# Fitting a helical minibinder to a DUF3293 domain

The site on this DUF3293 domain-containing protein from Verrucomicrobiota poses a problem of mixed chemistry. Its helices present a strip of alanine, leucine, valine and phenylalanine, bordered by glutamates and an arginine. A binder has to cover the nonpolar strip while accommodating the charges beside it. Nothing here is measured: every structure and every effect on binding comes from a predictive model.

Target sequence: MDDAELKLFASTVFLGEPLPANWPASFVIINAWETTGETWPLERNQAADEALRQALERVGLRHHRVTGASPDLVHQEPSWAVDMSKESADELADHFLQVAFFAVEQGTLFVVPTGLPEAAVPLGPWSDRLR

Starting binder sequence: MEEERESLLIAARILIVFGRRTGDPEQFKRAFRALKEELEDAMDDDDELREIYRELKDFYDRL

Backbone model:
């Protein structure tokens, strides 16, 4: 992940209903929305998002809707907060050809480079990114 | 069909990761048994699903 890509991820804000009160303190935010650097038709993005939701249901992983967005809210990517470790999510992010994903640990948001989860970069309080 | 196939691929990849990392083999067995028939039905014309199924089955059989 280069510096320009890091800046894009580092500016992300999150939309949606609050996480449930008993939500895990450590979780990831992943999406199946268009591969990094590409633009897909809406129908394709919606199908990929639904396929991810169904897979999470099939394996019994707790998940909650979260939408990642640019600070001006113009670009939005529906995503899922998922009760899984960043090491496990890394293998899934690679399948979607995403250059990075997010993790939250003890209230701190991280951007996690796909393929290098040990190189996660802290972005500050998760709560400061909620809109 | 494409959505269903993709969902099966994602679920199977998650199970591979859980099989390698979890110390709860009964959770893995239950999840694999629930997915097994769908994978077997879908993999005949799908090399990727077939390879993933083989890996899951090998892991399951060693438990």
């Amino acid at each position: 992940m280069d510096d320009a890509e890091l800046k894009l991820f580092a500016s992300t804000v999150f939309l949606g209903e609050p996480l449930p009160a008993n939500w895990p303190a450590s979780f990831v935010i992943i999406n199946a929305w268009e591969t990094t650097g590409e633009t897909w038709p809406l129908e394709r993005n919606q199908a990929a998002d639904e396929a991810l939701r169904q897979a999470l249901e099939r394996v019994g992983l707790r998940h909650h809707r979260v939408t990642g967005a640019s600070p001006d809210l113009v670009h939005q990517e529906p995503s899922w907060a998922v009760d899984m470790s960043k090491e496990s999510a890394d293998e899934l992010a690679d399948h979607f050809l995403q250059v990075a994903f997010f993790a939250v640990e003890q209230g701190t948001l991280f951007v996690v480079p796909t393929g290098l989860p040990e190189a996660a970069v802290p972005l500050g309080p998760w709560s400061d990114r909620l809109r | 069909m494409e959505e269903e196939r993709e969902s099966l691929l994602i679920a199977a990849r998650i199970l591979i990761v859980f099989g390698r990392r979890t110390g709860d083999p009964e959770q893995f067995k239950r999840a694999f048994r629930a997915l097994k028939e769908e994978l077997e039905d879908a993999m005949d014309d799908d090399d990727e699903l077939r390879e993933i199924y083989r890996e899951l089955k090998d892991f399951y059989d060693r438990l």

The 63-residue minibinder lays its first helix along the site. Binder Ile10 and Ile14 occupy the middle, while binder Glu4 and Glu38 pair with target Arg58, and binder Arg20 with target Glu91. Each variant carries one binder substitution and is compared with the reference, the best design so far.

## The nonpolar strip and target Arg58

The I14L variant is predicted to bind more weakly than the starting design. Binder Ile14 rests against target Val59, Leu61 and Leu92. Leucine keeps Val59 and Leu61 but trades Leu92 for Met84. The two side chains are isomers, so the likely cause is shape: branching next to the backbone seems to fill this spot better.

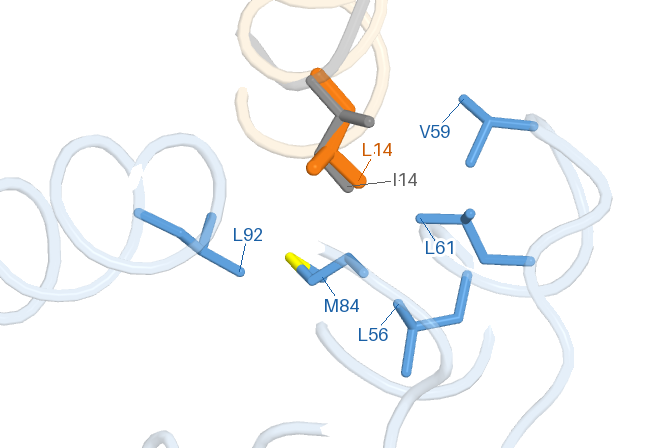
I14L, with the old side chain in gray, the new one in orange, and target Leu56, Val59, Leu61, Met84 and Leu92 in blue. These views use one predicted model apiece and draw its polar contacts as dashes; a bond that most other predictions lack is treated as absent in the text.

E4L leaves predicted binding about the same. Binder Glu4 forms a salt bridge with target Arg58, which leucine only grazes. The ion pair appears dispensable, perhaps because water competes for exposed charges and binder Glu38 offers another partner. The reference stays as it is.

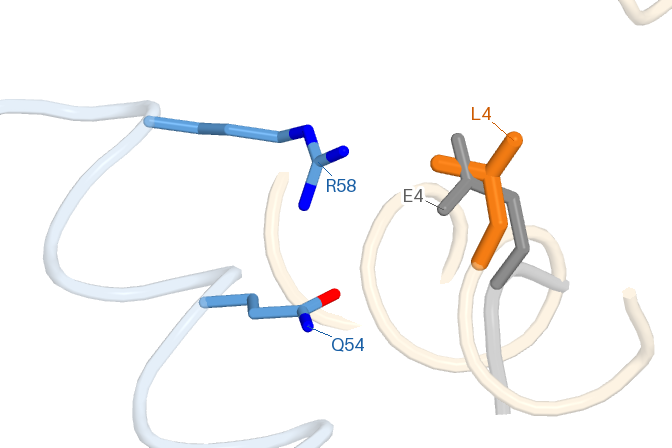
E4L beside target Gln54 and Arg58.

L8G is predicted to diminish binding sharply. Binder Leu8 lies against target Arg58, whose long hydrocarbon stem can serve as a packing surface. With glycine, the model finds no reliable placement for the binder, so the new contacts are unknown. Losing the side chain and making the helix more flexible could both contribute.

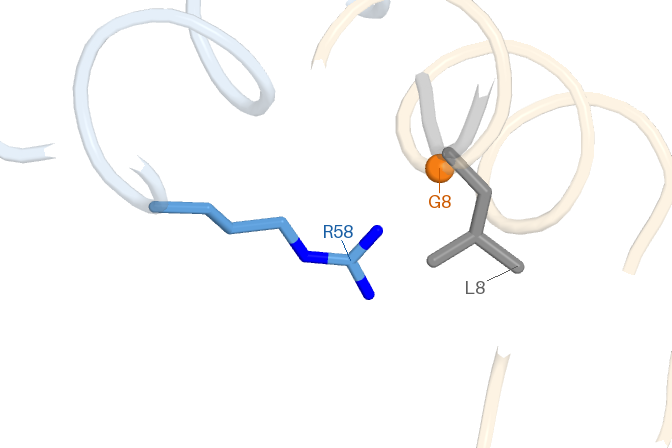
L8G beside target Arg58.

The I10Y variant is inferior by the score. Binder Ile10 nestles among target Ala51, Leu52, Ala55 and Phe96, while tyrosine gives up Ala55 and reaches Ala32. Other contacts rearrange: binder Ser7, Ile14 and Arg21 gain partners, but Glu3 loses target Ala51 and Gln54, and Glu4 loses its salt bridge. The bulky ring probably shifts the way the helix sits.

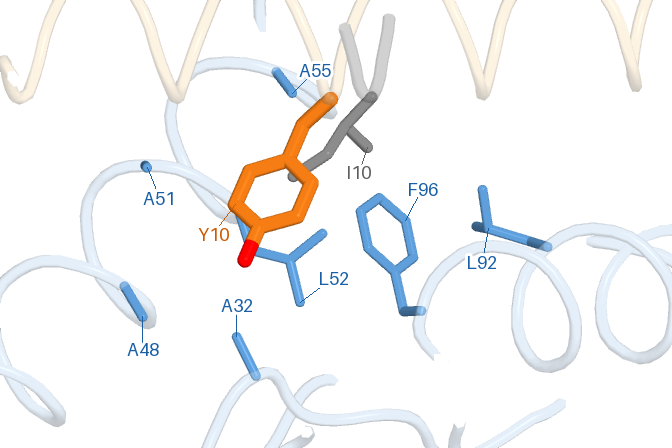
I10Y among target residues including Ala32, Ala51, Leu52, Ala55 and Phe96.

## Around target Ser88 and Glu91, and the binder's periphery

With R21E, the score is essentially level. Binder Arg21 leans on target Glu87, whereas glutamate hydrogen-bonds to target Ser88. Reversing the charge beside an acidic patch might seem costly, but the new hydrogen bond may compensate. Arginine stays.

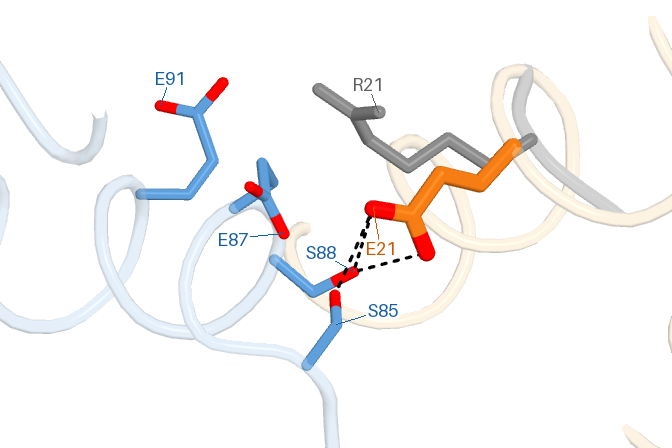
R21E near target Ser85, Glu87, Ser88 and Glu91.

V17I is predicted to boost binding. Binder Val17 touches target Ser88 and Glu91; isoleucine keeps both and extends to Leu92, while binder Arg21 picks up Ser88. The added carbon plausibly fills a gap at the edge of the nonpolar strip while preserving valine's branching. This variant becomes the reference.

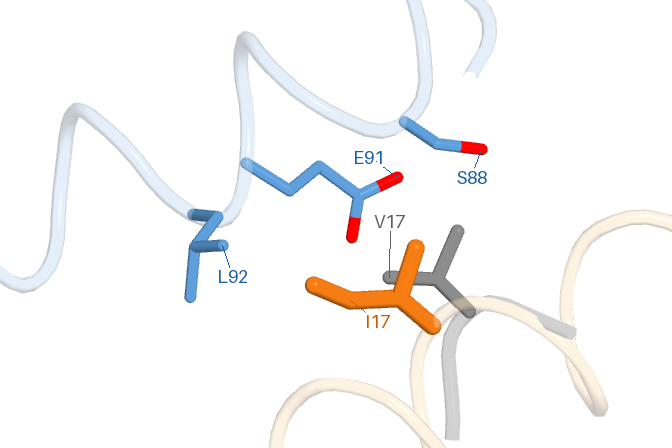
V17I beside target Ser88, Glu91 and Leu92.

The R21H variant is predicted to bind more weakly. In the new reference, binder Arg21 lies against target Glu87 and Ser88 and forms a salt bridge with Glu91. Histidine retains only Glu91, through packing and a hydrogen bond. Since glutamate was tolerated earlier, lost positive charge is an incomplete explanation. Contact toward Glu87 and Ser88 may matter, although the two substitutions are made on different references.

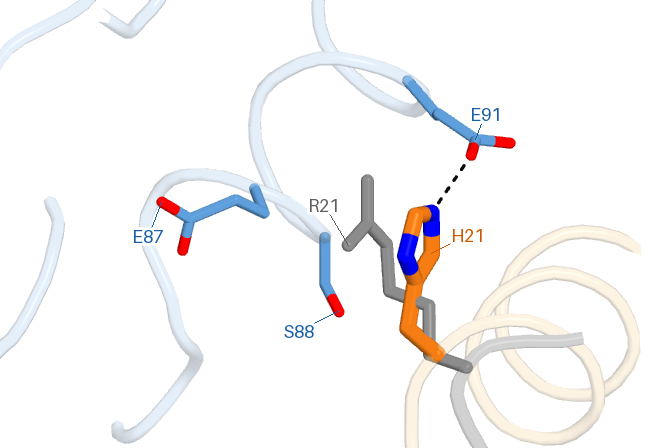
R21H near target Glu87, Ser88 and Glu91.

R62G makes no appreciable difference to the score and is not kept. Neither residue at this position in the binder's third helix makes lasting contact with the target. The salt bridge from binder Arg20 to target Glu91 disappears in this variant, suggesting that it can lapse at little cost.

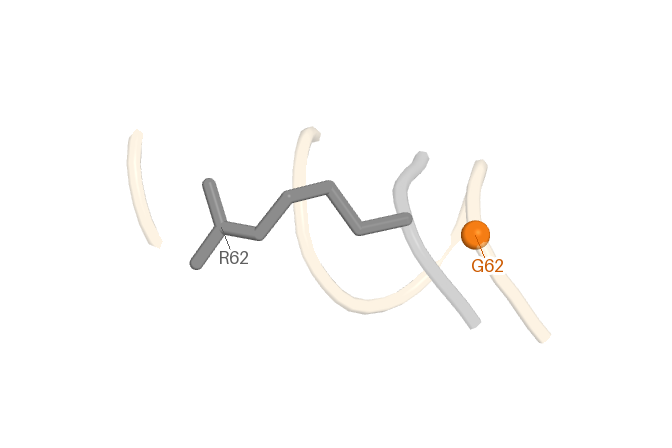
R62G, with no target residue close enough to be drawn.

Predicted binding holds steady with L15V. Binder Leu15 sits against target Val59, and the shorter valine only brushes it. Close packing here seems to add little, and the reference keeps leucine.

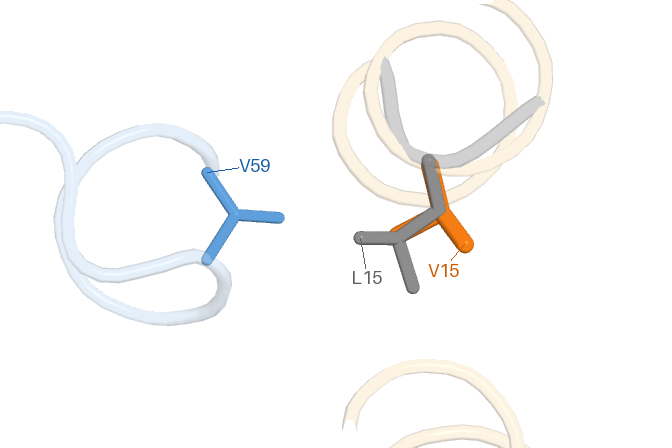
L15V beside target Val59.

By the score, R20M is inferior to the reference. Binder Arg20 pairs with target Glu91, while methionine finds no stable partner. Binder Ile17 also loses target Leu92, Phe18 loses Met84, and Arg21 loses Ser88. Because R62G drops the same salt bridge without a penalty, this wider loosening is the likelier explanation.

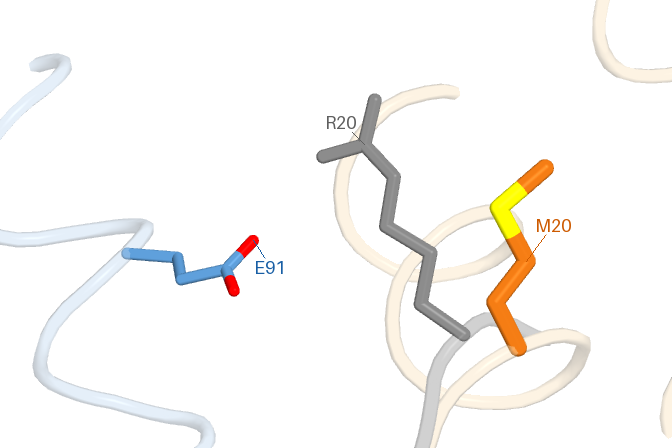
R20M beside target Glu91.

## Around target Ala51, and the binder's second helix

The E3V variant is predicted to bind more tightly. Binder Glu3 contacts target Glu50 and Ala51 and hydrogen-bonds to Gln54, but its negative charge sits close to that of Glu50. Valine fits against Ala47, Glu50 and Ala51. Relief of repulsion and better nonpolar contact apparently outweigh losing both that hydrogen bond and the one from binder Ser7 to the Ala51 backbone. The reference now carries V17I and E3V.

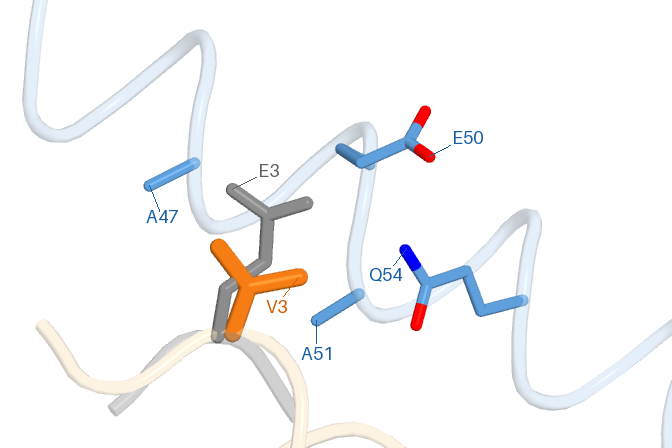
E3V among target Ala47, Glu50, Ala51 and Gln54.

E6R has little effect on predicted binding. Arginine keeps binder Glu6's contact with target Ala51 but not its hydrogen bond to His95. Binder Ser7 meanwhile exchanges a hydrogen bond to the target Ala55 backbone for packing against Gln54 and Ala55. Either charge seems acceptable at position 6, and glutamate remains.

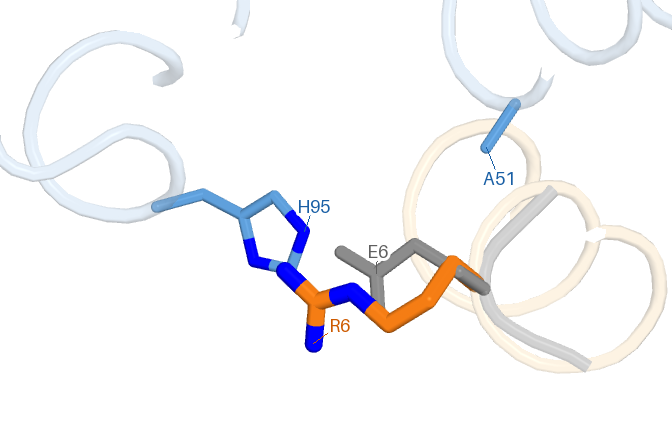
E6R near target Ala51 and His95.

The P25K variant scores on a par with the reference. Neither proline nor lysine at this position in the binder's second helix engages the target consistently, which fits the neutral result. Proline is retained.

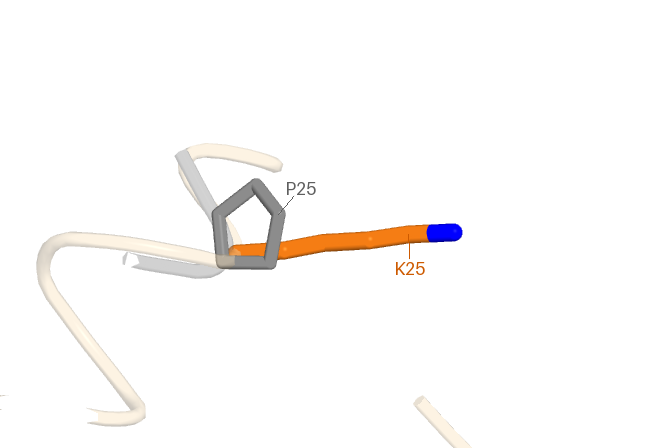
P25K, with no target residue close enough to be drawn.

For E38K, predicted binding is likewise about unchanged. Binder Glu38 forms a salt bridge with target Arg58, which lysine scarcely reaches. Binder Ser7 gains contact with target Gln54 and loses its hydrogen bond to the Ala55 backbone. A flexible lysine can probably turn away from the like charge. As with Glu4, this ion pair looks individually expendable, and the reference is unaltered.

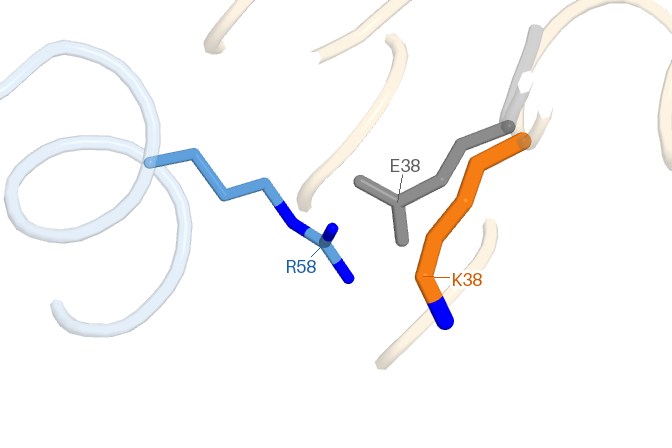
E38K beside target Arg58.

V3L is predicted to diminish binding. Binder Val3 contacts target Ala47, Glu50 and Ala51, whereas leucine leaves Ala47 for Gln54. Binder Ser7 recovers its hydrogen bond to the Ala51 backbone, but Ile14 loses target Leu61. Glutamate and leucine both reach Gln54, miss Ala47 and trail valine, so a compact shape probably matters as well as the absence of charge.

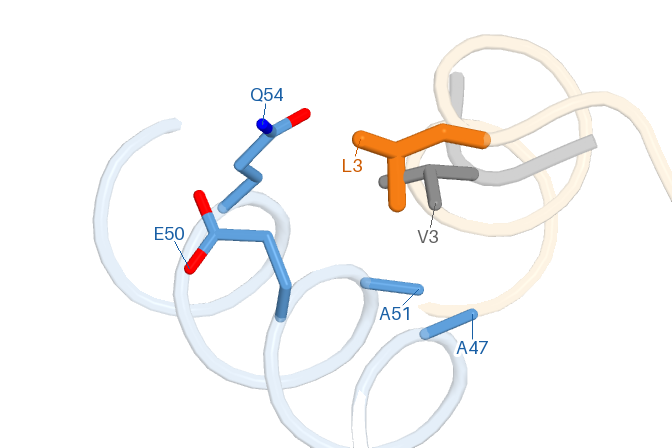
V3L among target Ala47, Glu50, Ala51 and Gln54.

## Target Arg58 and Val59, and the helix behind the interface

The L8A variant is predicted to bind more weakly. Alanine makes only glancing contact with target Arg58, where binder Leu8 packs against it. Binder Leu35 now touches Arg58, and Ser7 trades its hydrogen bond to the target Ala55 backbone for contacts with Gln54. Alanine favors helices, so the penalty points to the missing side-chain bulk. Glycine's larger penalty, on an earlier reference, may reflect backbone flexibility on top of that.

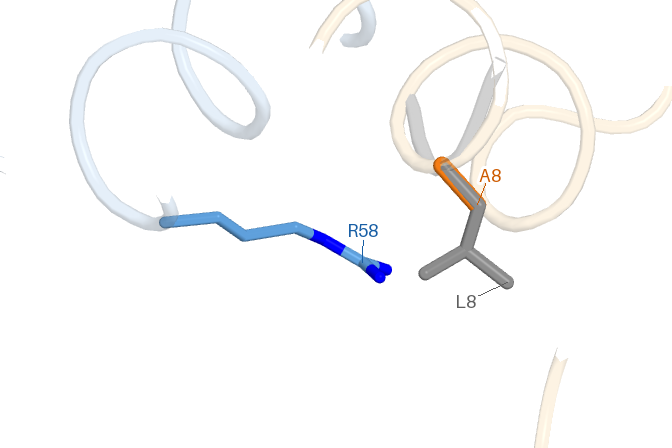
L8A beside target Arg58.

E26A is superior by the score. Neither glutamate nor alanine at this binder position maintains contact with the target. Binder Ser7 switches from hydrogen-bonding the target Ala55 backbone to packing against Gln54 and Ala55, but the same switch accompanies the neutral E6R. The contacts therefore do not explain the gain, which might come from the binder's own fold or its overall charge. E26A joins the reference.

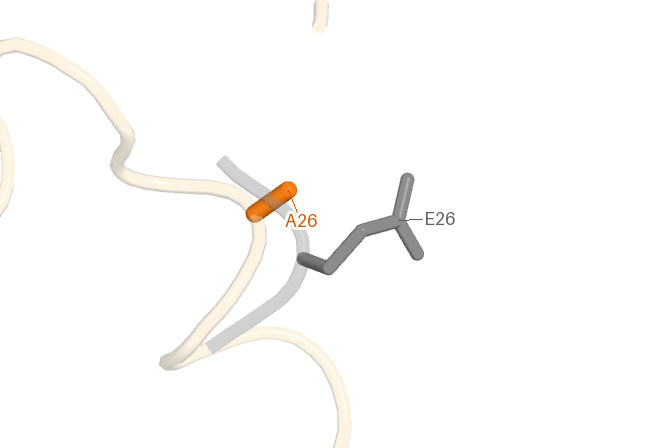
E26A, with no target residue close enough to be drawn.

L15F is predicted to diminish binding. Phenylalanine contacts target Val59 just as binder Leu15 does, so the contacts reveal no cause. Given that valine is tolerated, this position may simply accommodate a smaller side chain more easily than a large, rigid ring.

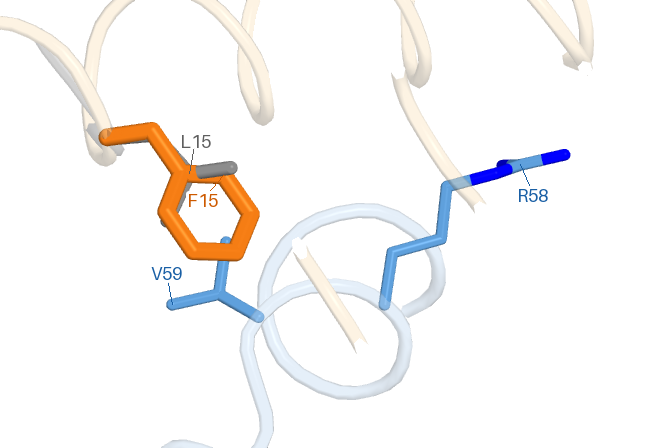
L15F near target Arg58 and Val59.

With L39I, the score barely moves. Neither side chain at this position in the binder's second helix has a persistent target partner, and the swap preserves size and nonpolar character. Leucine stays.

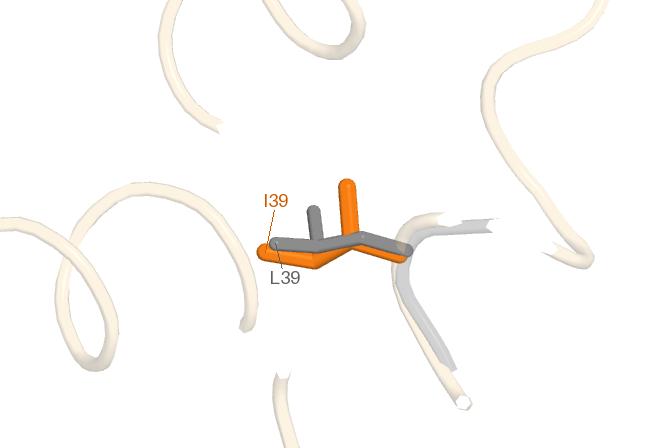
L39I, with no target residue close enough to be drawn.

## The interface as a whole

The best design combines V17I, E3V and E26A. It is far superior to the starting design by the score, and its interface is predicted with confidence.

Final binder sequence: MEVERESLLIAARILIIFGRRTGDPAQFKRAFRALKEELEDAMDDDDELREIYRELKDFYDRL

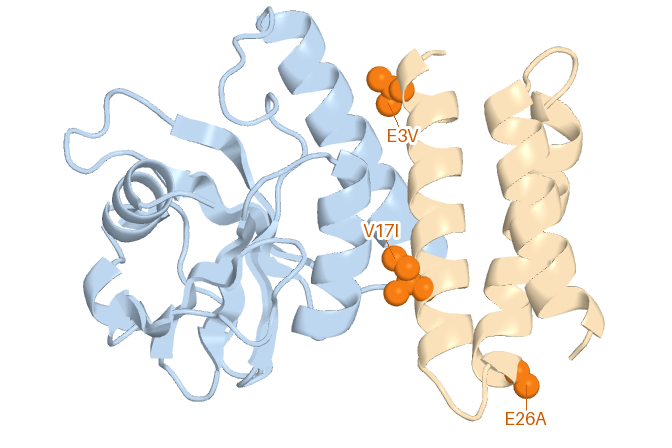
The final complex, with the target in pale blue, the binder in pale orange, and the side chains that differ from the start as orange spheres.

The predictions favor a helix that covers this target's nonpolar strip with closely fitted aliphatic side chains. Binder Ile10 suits the patch formed by target Ala51, Leu52, Ala55 and Phe96, while Ile14 and Ile17 both reach target Leu92. Binder position 3 does best with a compact, uncharged valine against target Ala47, Glu50 and Ala51. Position 8 needs enough bulk to lie along target Arg58, as leucine does.

At the acidic edge around target Glu87 and Glu91, the predictions support keeping binder Arg20 and Arg21, though glutamate is tolerated at 21 in the starting design. Individual salt bridges to target Arg58 appear to matter less than packing against it. Away from the interface, alanine is preferred to glutamate at binder position 26, for reasons that remain unclear.

The choices the predictions disfavor in the binder are aromatic rings at 10 and 15, leucine at 3 and 14, an acid at 3 facing target Glu50, methionine at 20, histidine at 21, and alanine or especially glycine at 8.